# Editing a minibinder against an archaeal GyrI-like protein

The target is a GyrI-like domain-containing protein from Archaea.

Target sequence: MVVDFAMKRAPKYRVASVRFMGPFNERRIRSEWEGLARWAKSKGLRTGKWFFCEDGAGPRYRFDVAIEIRGAAKSEGKVRIRTLPASPIATVTFNPDDISPRVIYHGLEDWLRGRKKDKTIKRTRAWREVYTGNPWKDSKAWSRAEIQVLVSK

Starting binder: MDEEEEELESQFEDLLDKDDDEFDDEDIELLQEIAAESDDDEIHRYAFSLLIHVMIKRYRRRR

Co-folded model of the target and the binder:
């Protein structure tokens, strides 16, 4: 299977997000993410991409789950309305059922290292796992997982 | 690199070789420990990415 790694510019994303600290388990992550979807529906918001992300500014055990939204919304309780910034990214989109994790992990990082000739590219601690919808239930979303590593120049 | 970080890296490499259907609850806990404790930003990131994929895949298989 051939995997295409790329440099792209991710757009900004307006999201509803919930921040949480470890420890993590499947039920906790799924509950928080699907809870955001139910919250957005209760507010009459359209939803888009689903994110698991780290902005790189806090403790290494602090993460957000987030769902892209359209429509008027205000932060409420633990749900924060915010923007994931537009950014240059190193990215790969893949079907996790078809591609070994080793290929993805080593491939993206080796590919980034091979770009040393462009000395202006620096990795950040910020990154995102992105799906086009609910990967727990929607096979189309699951089959197109994306990793975005935020970079700077 | 100290001995603890070297062990975390070796453990992560071993997990990368497992088939997704071979991950049990102990492997999930270990993956979380690696992600949280590693000083290496790459291991941290990809251990969490692997964790997410494995959790979703296991859930989808049960459903």
């Amino acid at each position: 299977m051939v995997v295409d790694f790329a440099m792209k510019r991710a757009p900004k994303y307006r999201v509803a997000s919930v921040r949480f600290m470890g420890p993590f388990n499947e039920r906790r992550i799924r509950s928080e993410w699907e809870g955001l979807a139910r919250w957005a529906k209760s507010k009459g918001l359209r939803t888009g991409k689903w994110f698991f992300c780290e902005d790189g500014a806090g403790p290494r055990y602090r993460f957000d789950v987030a769902i892209e939204i359209r429509g008027a919304a205000k932060s409420e309780g633990k749900v924060r309305i915010r923007t994931l910034p537009a950014s240059p990214i190193a990215t790969v989109t893949f079907n996790p059922d078809d591609i070994s994790p080793r290929v993805i992990y080593h491939g993206l990082e080796d590919w980034l290292r091979g770009r040393k000739k462009d000395k202006t590219i620096k990795r950040t601690r910020a990154w995102r796992e992105v799906y086009t919808g609910n990967p727990w239930k929607d096979s189309k979303a699951w089959s197109r997982a994306e990793i975005q590593v935020l970079v700077s120049k | 690199m100290d001995e603890e970080e070297e062990e975390l890296e070796s453990q992560f490499e071993d997990l990368l070789d497992k088939d997704d259907d071979e991950f049990d609850d102990e492997d999930i806990e270990l993956l979380q420990e690696i992600a949280a404790e590693s000083d290496d930003d790459e291991i941290h990131r990809y251990a969490f990415s692997l964790l997410i994929h494995v959790m979703i895949k296991r859930y989808r298989r049960r459903r």

All structures and binding effects described here are computed predictions, not measurements.

## E13G

Glu13, in the binder's first helix, forms a salt bridge with target Arg102 and hydrogen-bonds to His106. Replacing it with glycine is predicted to weaken binding, so the starting design remains the parent sequence. Gly13 makes no lasting contact, and binder Leu16 loses target Pro101 and Tyr105. Lost polar contacts and glycine's tendency to loosen helices may both contribute.

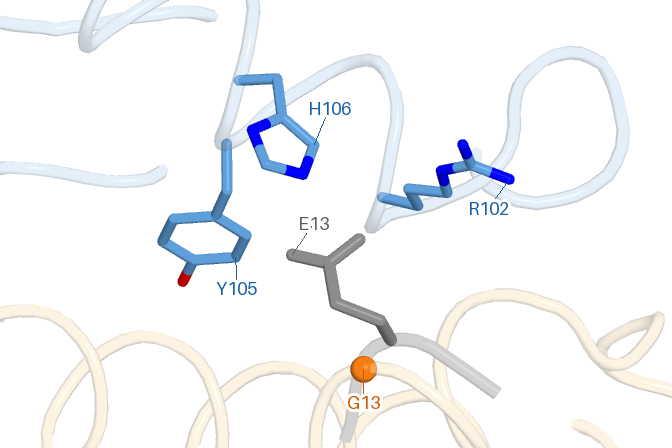
E13G, with the old side chain in gray, the new residue in orange and target Arg102, Tyr105 and His106 in blue. Throughout, dashed lines are the polar contacts of just the one model drawn; the description keeps to bonds found in a majority of the models.

## R45M

In the binder's third helix, Arg45 lies against target Trp127 and Val149, pairing with Glu109 but sitting near positively charged Arg123. Methionine is predicted to strengthen binding, and this mutant becomes the parent sequence. Met45 keeps both nonpolar contacts. Removing charge from this greasy patch probably outweighs losing the salt bridge.

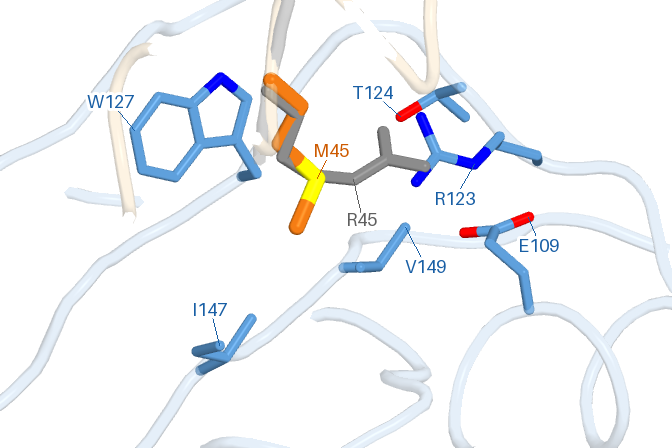
R45M among target Glu109, Arg123, Trp127 and Val149.

## D20P, E42L, M55F and K57R

Binder Asp20, in a loop, has no steady partner. Along the third helix, Glu42 pairs with target Arg113 and Lys116 but crowds negative Glu109; binder Met55 touches target Asn25, Glu26 and Ile29; and binder Lys57 meets target Asp97 and Trp142.

Together, the edits are predicted to strengthen binding, and all are carried forward. Pro20 reaches target Pro101, while Leu42 rests against target Tyr105, Glu109 and Leu112. Phe55 adds target Phe24 and Trp136, and Arg57 adds a hydrogen bond to the backbone of target Pro96. Broader packing and less repulsion are plausible causes, though no single edit can take the credit.

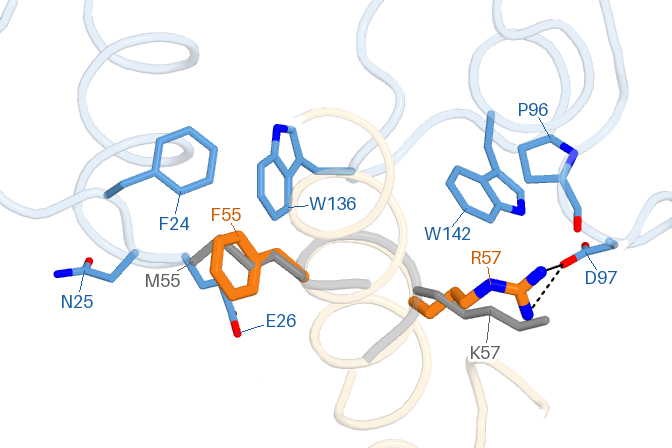
M55F and K57R with target Phe24, Pro96, Asp97, Trp136 and Trp142.

## I43M

Ile43, early in the binder's third helix, leans on target Tyr105. Methionine leaves predicted binding about the same and is not kept. It only grazes the ring, suggesting that close packing here matters little.

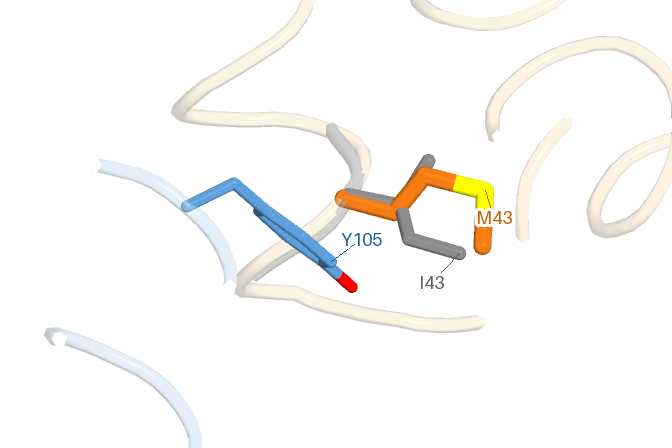
I43M beside target Tyr105.

## R60Y and R63K

Near the binder's C-terminus, Arg60 hydrogen-bonds to target Ser139 and the Pro135 backbone and lies against Trp142. Binder Arg63 bonds to the backbone of target Trp136. This pair of edits is predicted to weaken binding and is dropped. Tyr60 retains target Pro135 and Trp142 but loses Ser139, while Lys63 finds no stable partner. Either lost hydrogen bond could matter.

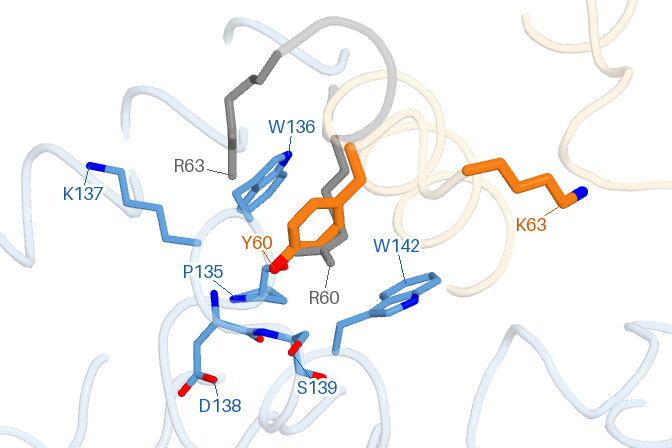
R60Y and R63K with target Pro135, Trp136, Ser139 and Trp142.

## Y59A

Late in the third helix, binder Tyr59 touches target Arg30 and Trp136. Trimming it to alanine makes little difference to predicted binding, and the parent sequence stands. Ala59 hardly reaches either residue, so the ring appears dispensable.

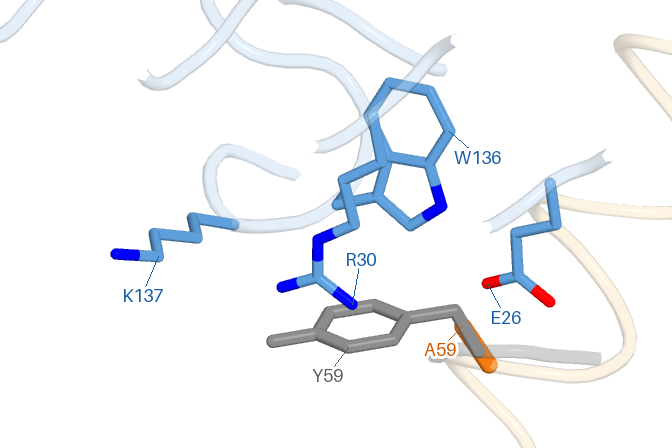
Y59A near target Glu26, Arg30 and Trp136.

## I56K and R60Y

Binder Ile56 nestles among target Tyr131, Pro135, Trp136 and Trp142. A turn later, binder Arg60 bonds to target Pro135 and Ser139. The mutant is predicted to weaken binding greatly and is discarded. Lys56 keeps only the tryptophans, and Tyr60 touches only target Trp136. Placing charge in an aromatic pocket likely explains why this fares worse than the earlier R60Y mutant, although I56K is not tested alone.

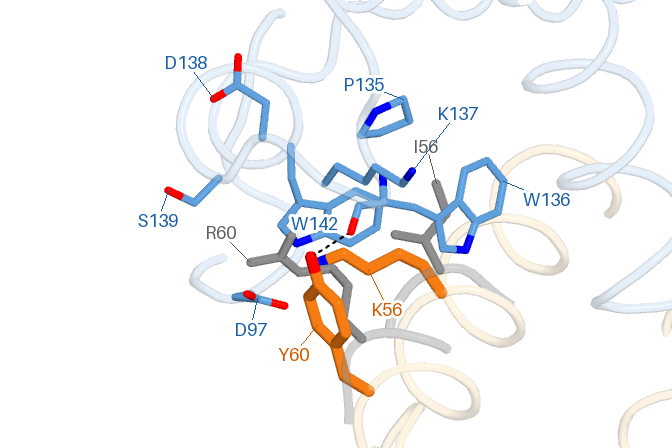
I56K and R60Y with target Pro135, Trp136, Ser139 and Trp142.

## L42E, Y46M, F48K and F55L

These edits run along the binder's third helix. Leu42 and Tyr46 share target Tyr105, with Tyr46 also reaching target Pro101, Ile104 and Ile147. Binder Phe48 sits among target Phe24, Tyr61, Phe63 and Trp127, and binder Phe55 spans target Phe24 and Trp136.

Predicted binding holds roughly steady, and none of the edits is kept. Met46 and Leu55 cover less of the target, but Glu42 regains target Arg113 and Lys116, and Lys48 pairs with target Glu54. The salt bridges may offset the lost packing.

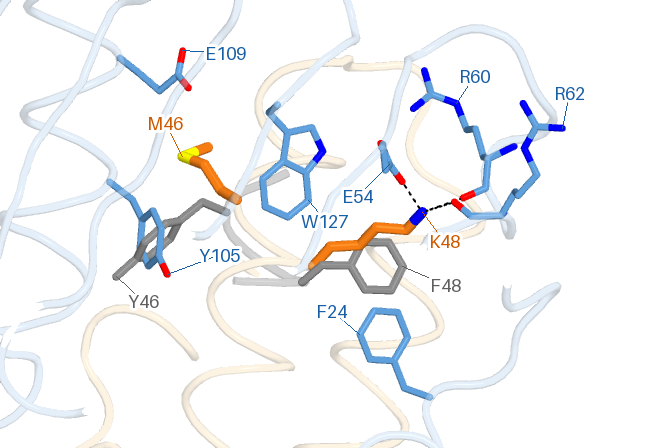
F48K and Y46M with target Phe24, Glu54, Tyr105, Glu109 and Trp127.

## S49D and F55Y

Midway along the third helix, binder Ser49 hydrogen-bonds to target Glu129, while binder Phe55 touches a target patch that includes Ile29. No clear change in binding is predicted, so the parent sequence stays. Asp49 gains target Trp127 and Ile147 but brings negative charge close to Glu129, and Tyr55 loses target Ile29. Gains and losses may cancel.

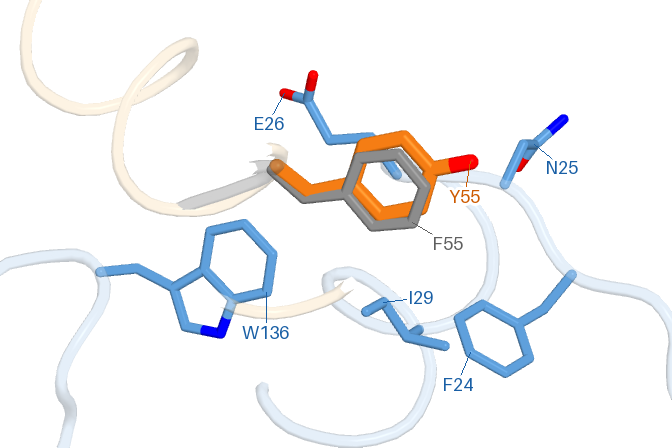
F55Y with target Phe24, Asn25, Glu26, Ile29 and Trp136.

## M45W

Binder Met45 now contacts target Trp127 and Ile147. With tryptophan, predicted binding is essentially unchanged, and methionine stays. The larger ring hydrogen-bonds to target Glu54 and lies along Thr124 to Trp127, but binder Phe48 loses target Trp127. Extra bulk seems to trade one contact for another.

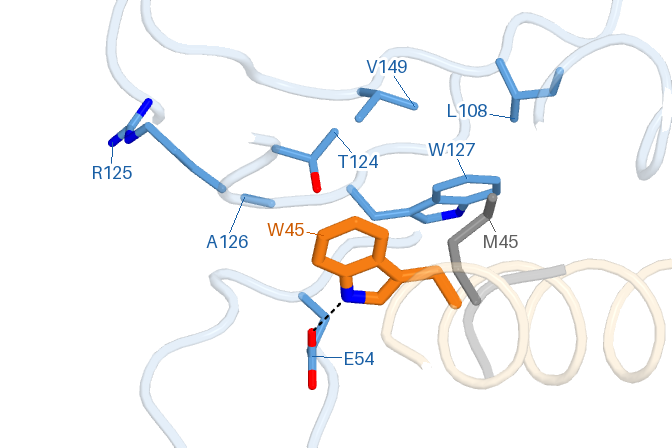
M45W with target Glu54 and Thr124 through Trp127.

## E13D, Q32N, M45Y and R62L

Binder Glu13 bonds to target His106, and Gln32, in the binder's second helix, to the backbone of target Phe24. Binder Met45 touches target Trp127 and Ile147, and binder Arg62 pairs with target Glu26.

The combination is predicted to weaken binding and is set aside. Asp13 swaps target His106 for Arg102, Asn32 keeps its bond, Tyr45 meets target Trp127 and Val149, and Leu62 disengages. The lost polar contacts could be responsible, but the effects cannot be separated.

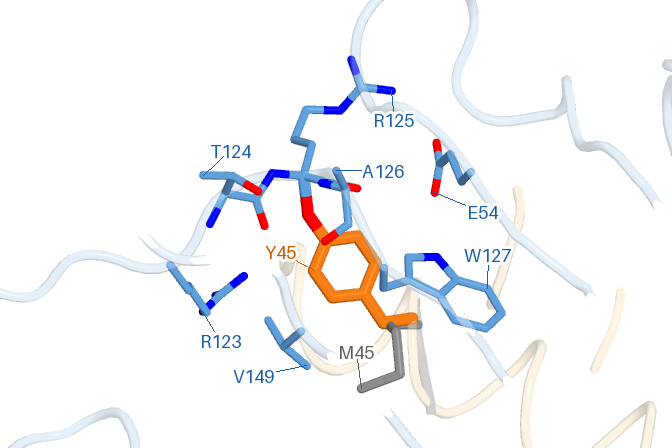
M45Y with target Glu54, Arg123, Trp127 and Val149.

## F48H and L51F

Binder Phe48 occupies the target's cluster of Phe24, Tyr61, Phe63 and Trp127, and binder Leu51 also touches target Phe24. These edits are predicted to weaken binding, and neither is kept. His48 loses target Tyr61, while Phe51 gains no new partner. Histidine may fill the cluster poorly, or Phe51 may crowd binder Phe55, which loses target Phe24 and Ile29.

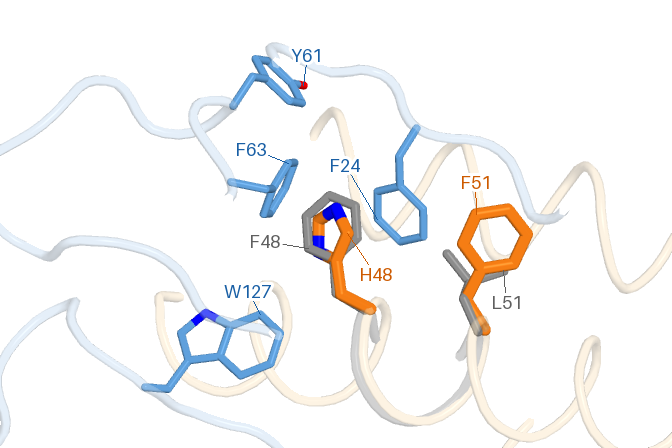
F48H and L51F among target Phe24, Tyr61, Phe63 and Trp127.

## F48M and S49I

Binder Phe48 sits in that same cluster, next to Ser49 and its hydrogen bond to target Glu129. This mutant is predicted to strengthen binding and becomes the parent sequence. Met48 exchanges target Phe24 for Phe52, and Ile49 gives up the hydrogen bond to fit against target Trp127, Glu129 and Ile147. Binder Ile52 also gains target Ile29 and Trp33. A flexible chain beside a branched one may fill this largely nonpolar surface more closely.

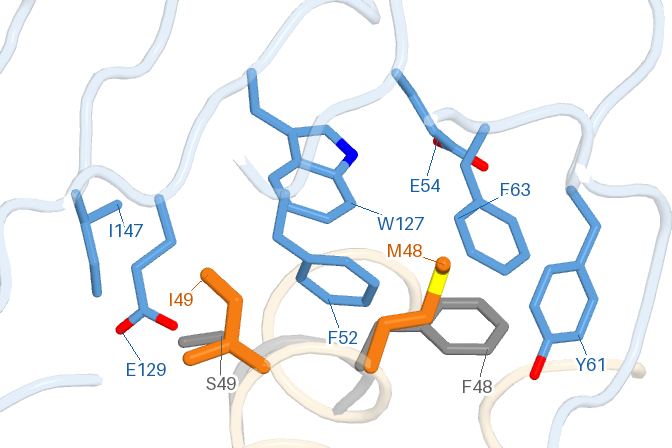
F48M and S49I with target Phe52, Trp127, Glu129 and Ile147.

## D40N and R63Q

The binder's loop residue Asp40 only brushes target Arg60 and Tyr105, and its terminal Arg63 now lies by the target's like-charged Lys137. Binding is predicted to stay much the same, so both edits are left behind. Asn40 remains peripheral and Gln63 has no steady contact, suggesting that neither position contributes much.

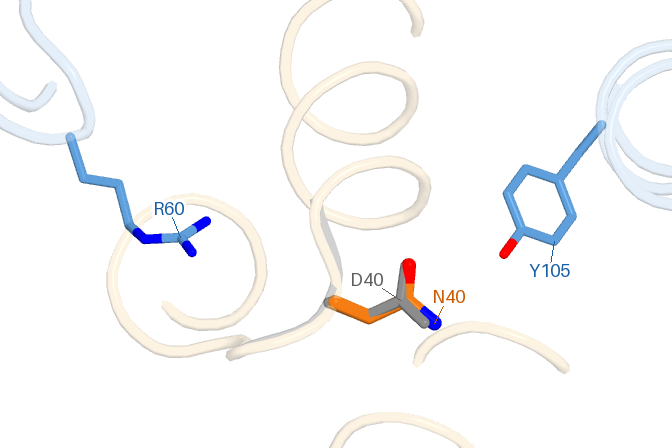
D40N near target Arg60 and Tyr105.

## E13R

Binder Glu13 still hydrogen-bonds to target His106. Reversing its charge has little predicted effect, and glutamate stays. Arg13 keeps that bond and pairs with target Glu109, though it approaches positive Arg113. Reaching target His106, which glycine and aspartate fail to do, may matter more than charge.

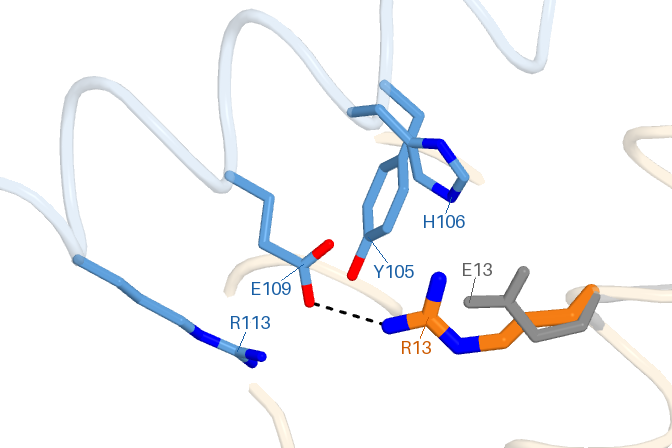
E13R with target His106, Glu109 and Arg113.

## D17E

In the first helix, binder Asp17 forms a salt bridge with target Arg102. Lengthening it leaves predicted binding about level, and the edit is not adopted. Glu17 makes the same bridge, so the flexible arginine apparently accommodates either acid.

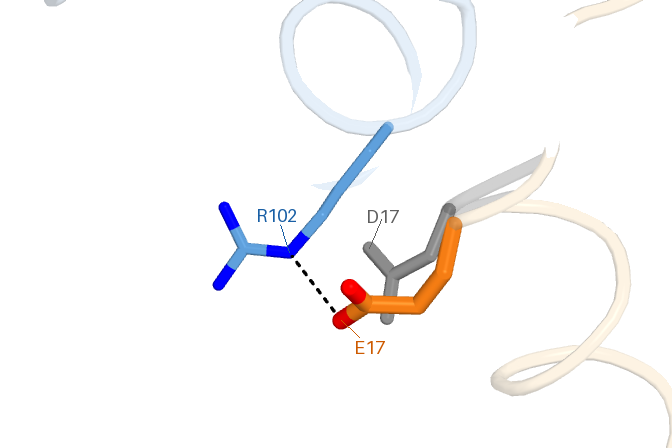
D17E beside target Arg102.

## L42Y and M48F

Binder Leu42 touches target Tyr105, Glu109 and Leu112, while binder Met48 contacts target Phe52, Tyr61, Phe63 and Trp127. Installing rings at both positions is predicted to weaken binding, so the parent sequence stands. Tyr42 loses target Tyr105 and Leu112, and Phe48 regains target Phe24 but loses Phe52 and Tyr61. One or both rigid rings may fit less well than the chains they replace.

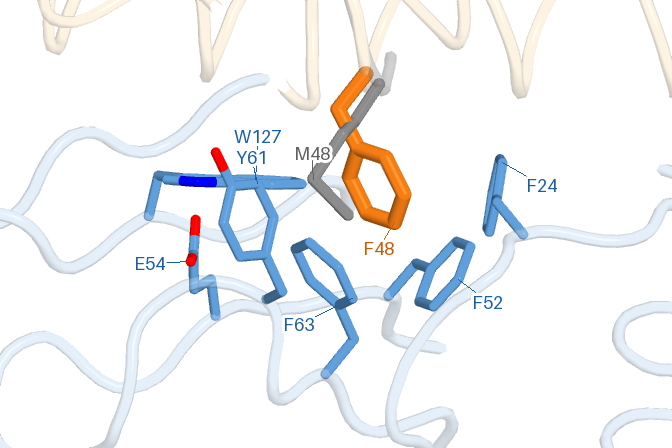
M48F among target Phe24, Phe52, Tyr61, Phe63 and Trp127.

## The final design: D20P, E42L, R45M, F48M, S49I, M55F and K57R

The best design is the mutant that introduces F48M and S49I. Its accumulated edits are predicted to strengthen binding greatly over the start, and its interface is modelled with confidence.

Final binder: MDEEEEELESQFEDLLDKDPDEFDDEDIELLQEIAAESDDDLIHMYAMILLIHVFIRRYRRRR

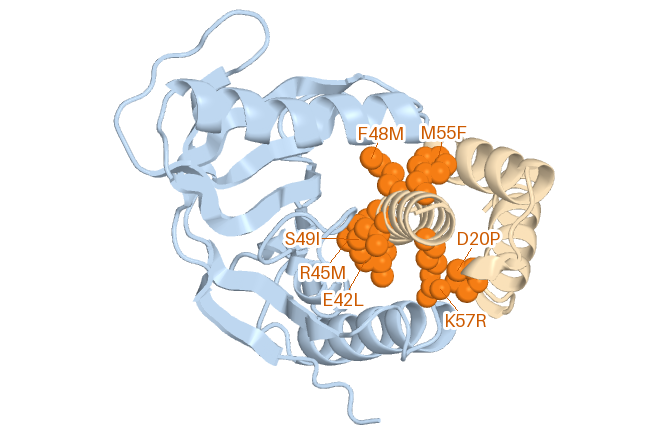
The final complex, with the target pale blue, the binder pale orange and side chains that differ from the start as orange spheres.

## What this target wants

The predictions favor a binder whose third helix presents a broad nonpolar face. That means leucine at 42 against target Tyr105 and Leu112, methionines at 45 and 48 and isoleucine at 49 around target Trp127, and phenylalanine at 55 and isoleucine at 56 beside target Trp136. Only Met45 shows a benefit on its own; the other preferences are inferred from combined edits.

Around this face, the favored designs keep polar links: a long hydrogen-bonding side chain at 13 for target His106, an acid at 17 for target Arg102, and arginines at 57 and 60 for target Asp97 and Ser139. Binder positions 40, 43 and 59 appear tolerant.

The predictions argue against glycine at 13 and, less directly, lysine at 56, histidine at 48 and tyrosine at 42 or 60. Extra bulk does not reliably help, and charge in an aromatic pocket seems best avoided unless it can reach a partner such as target Glu54.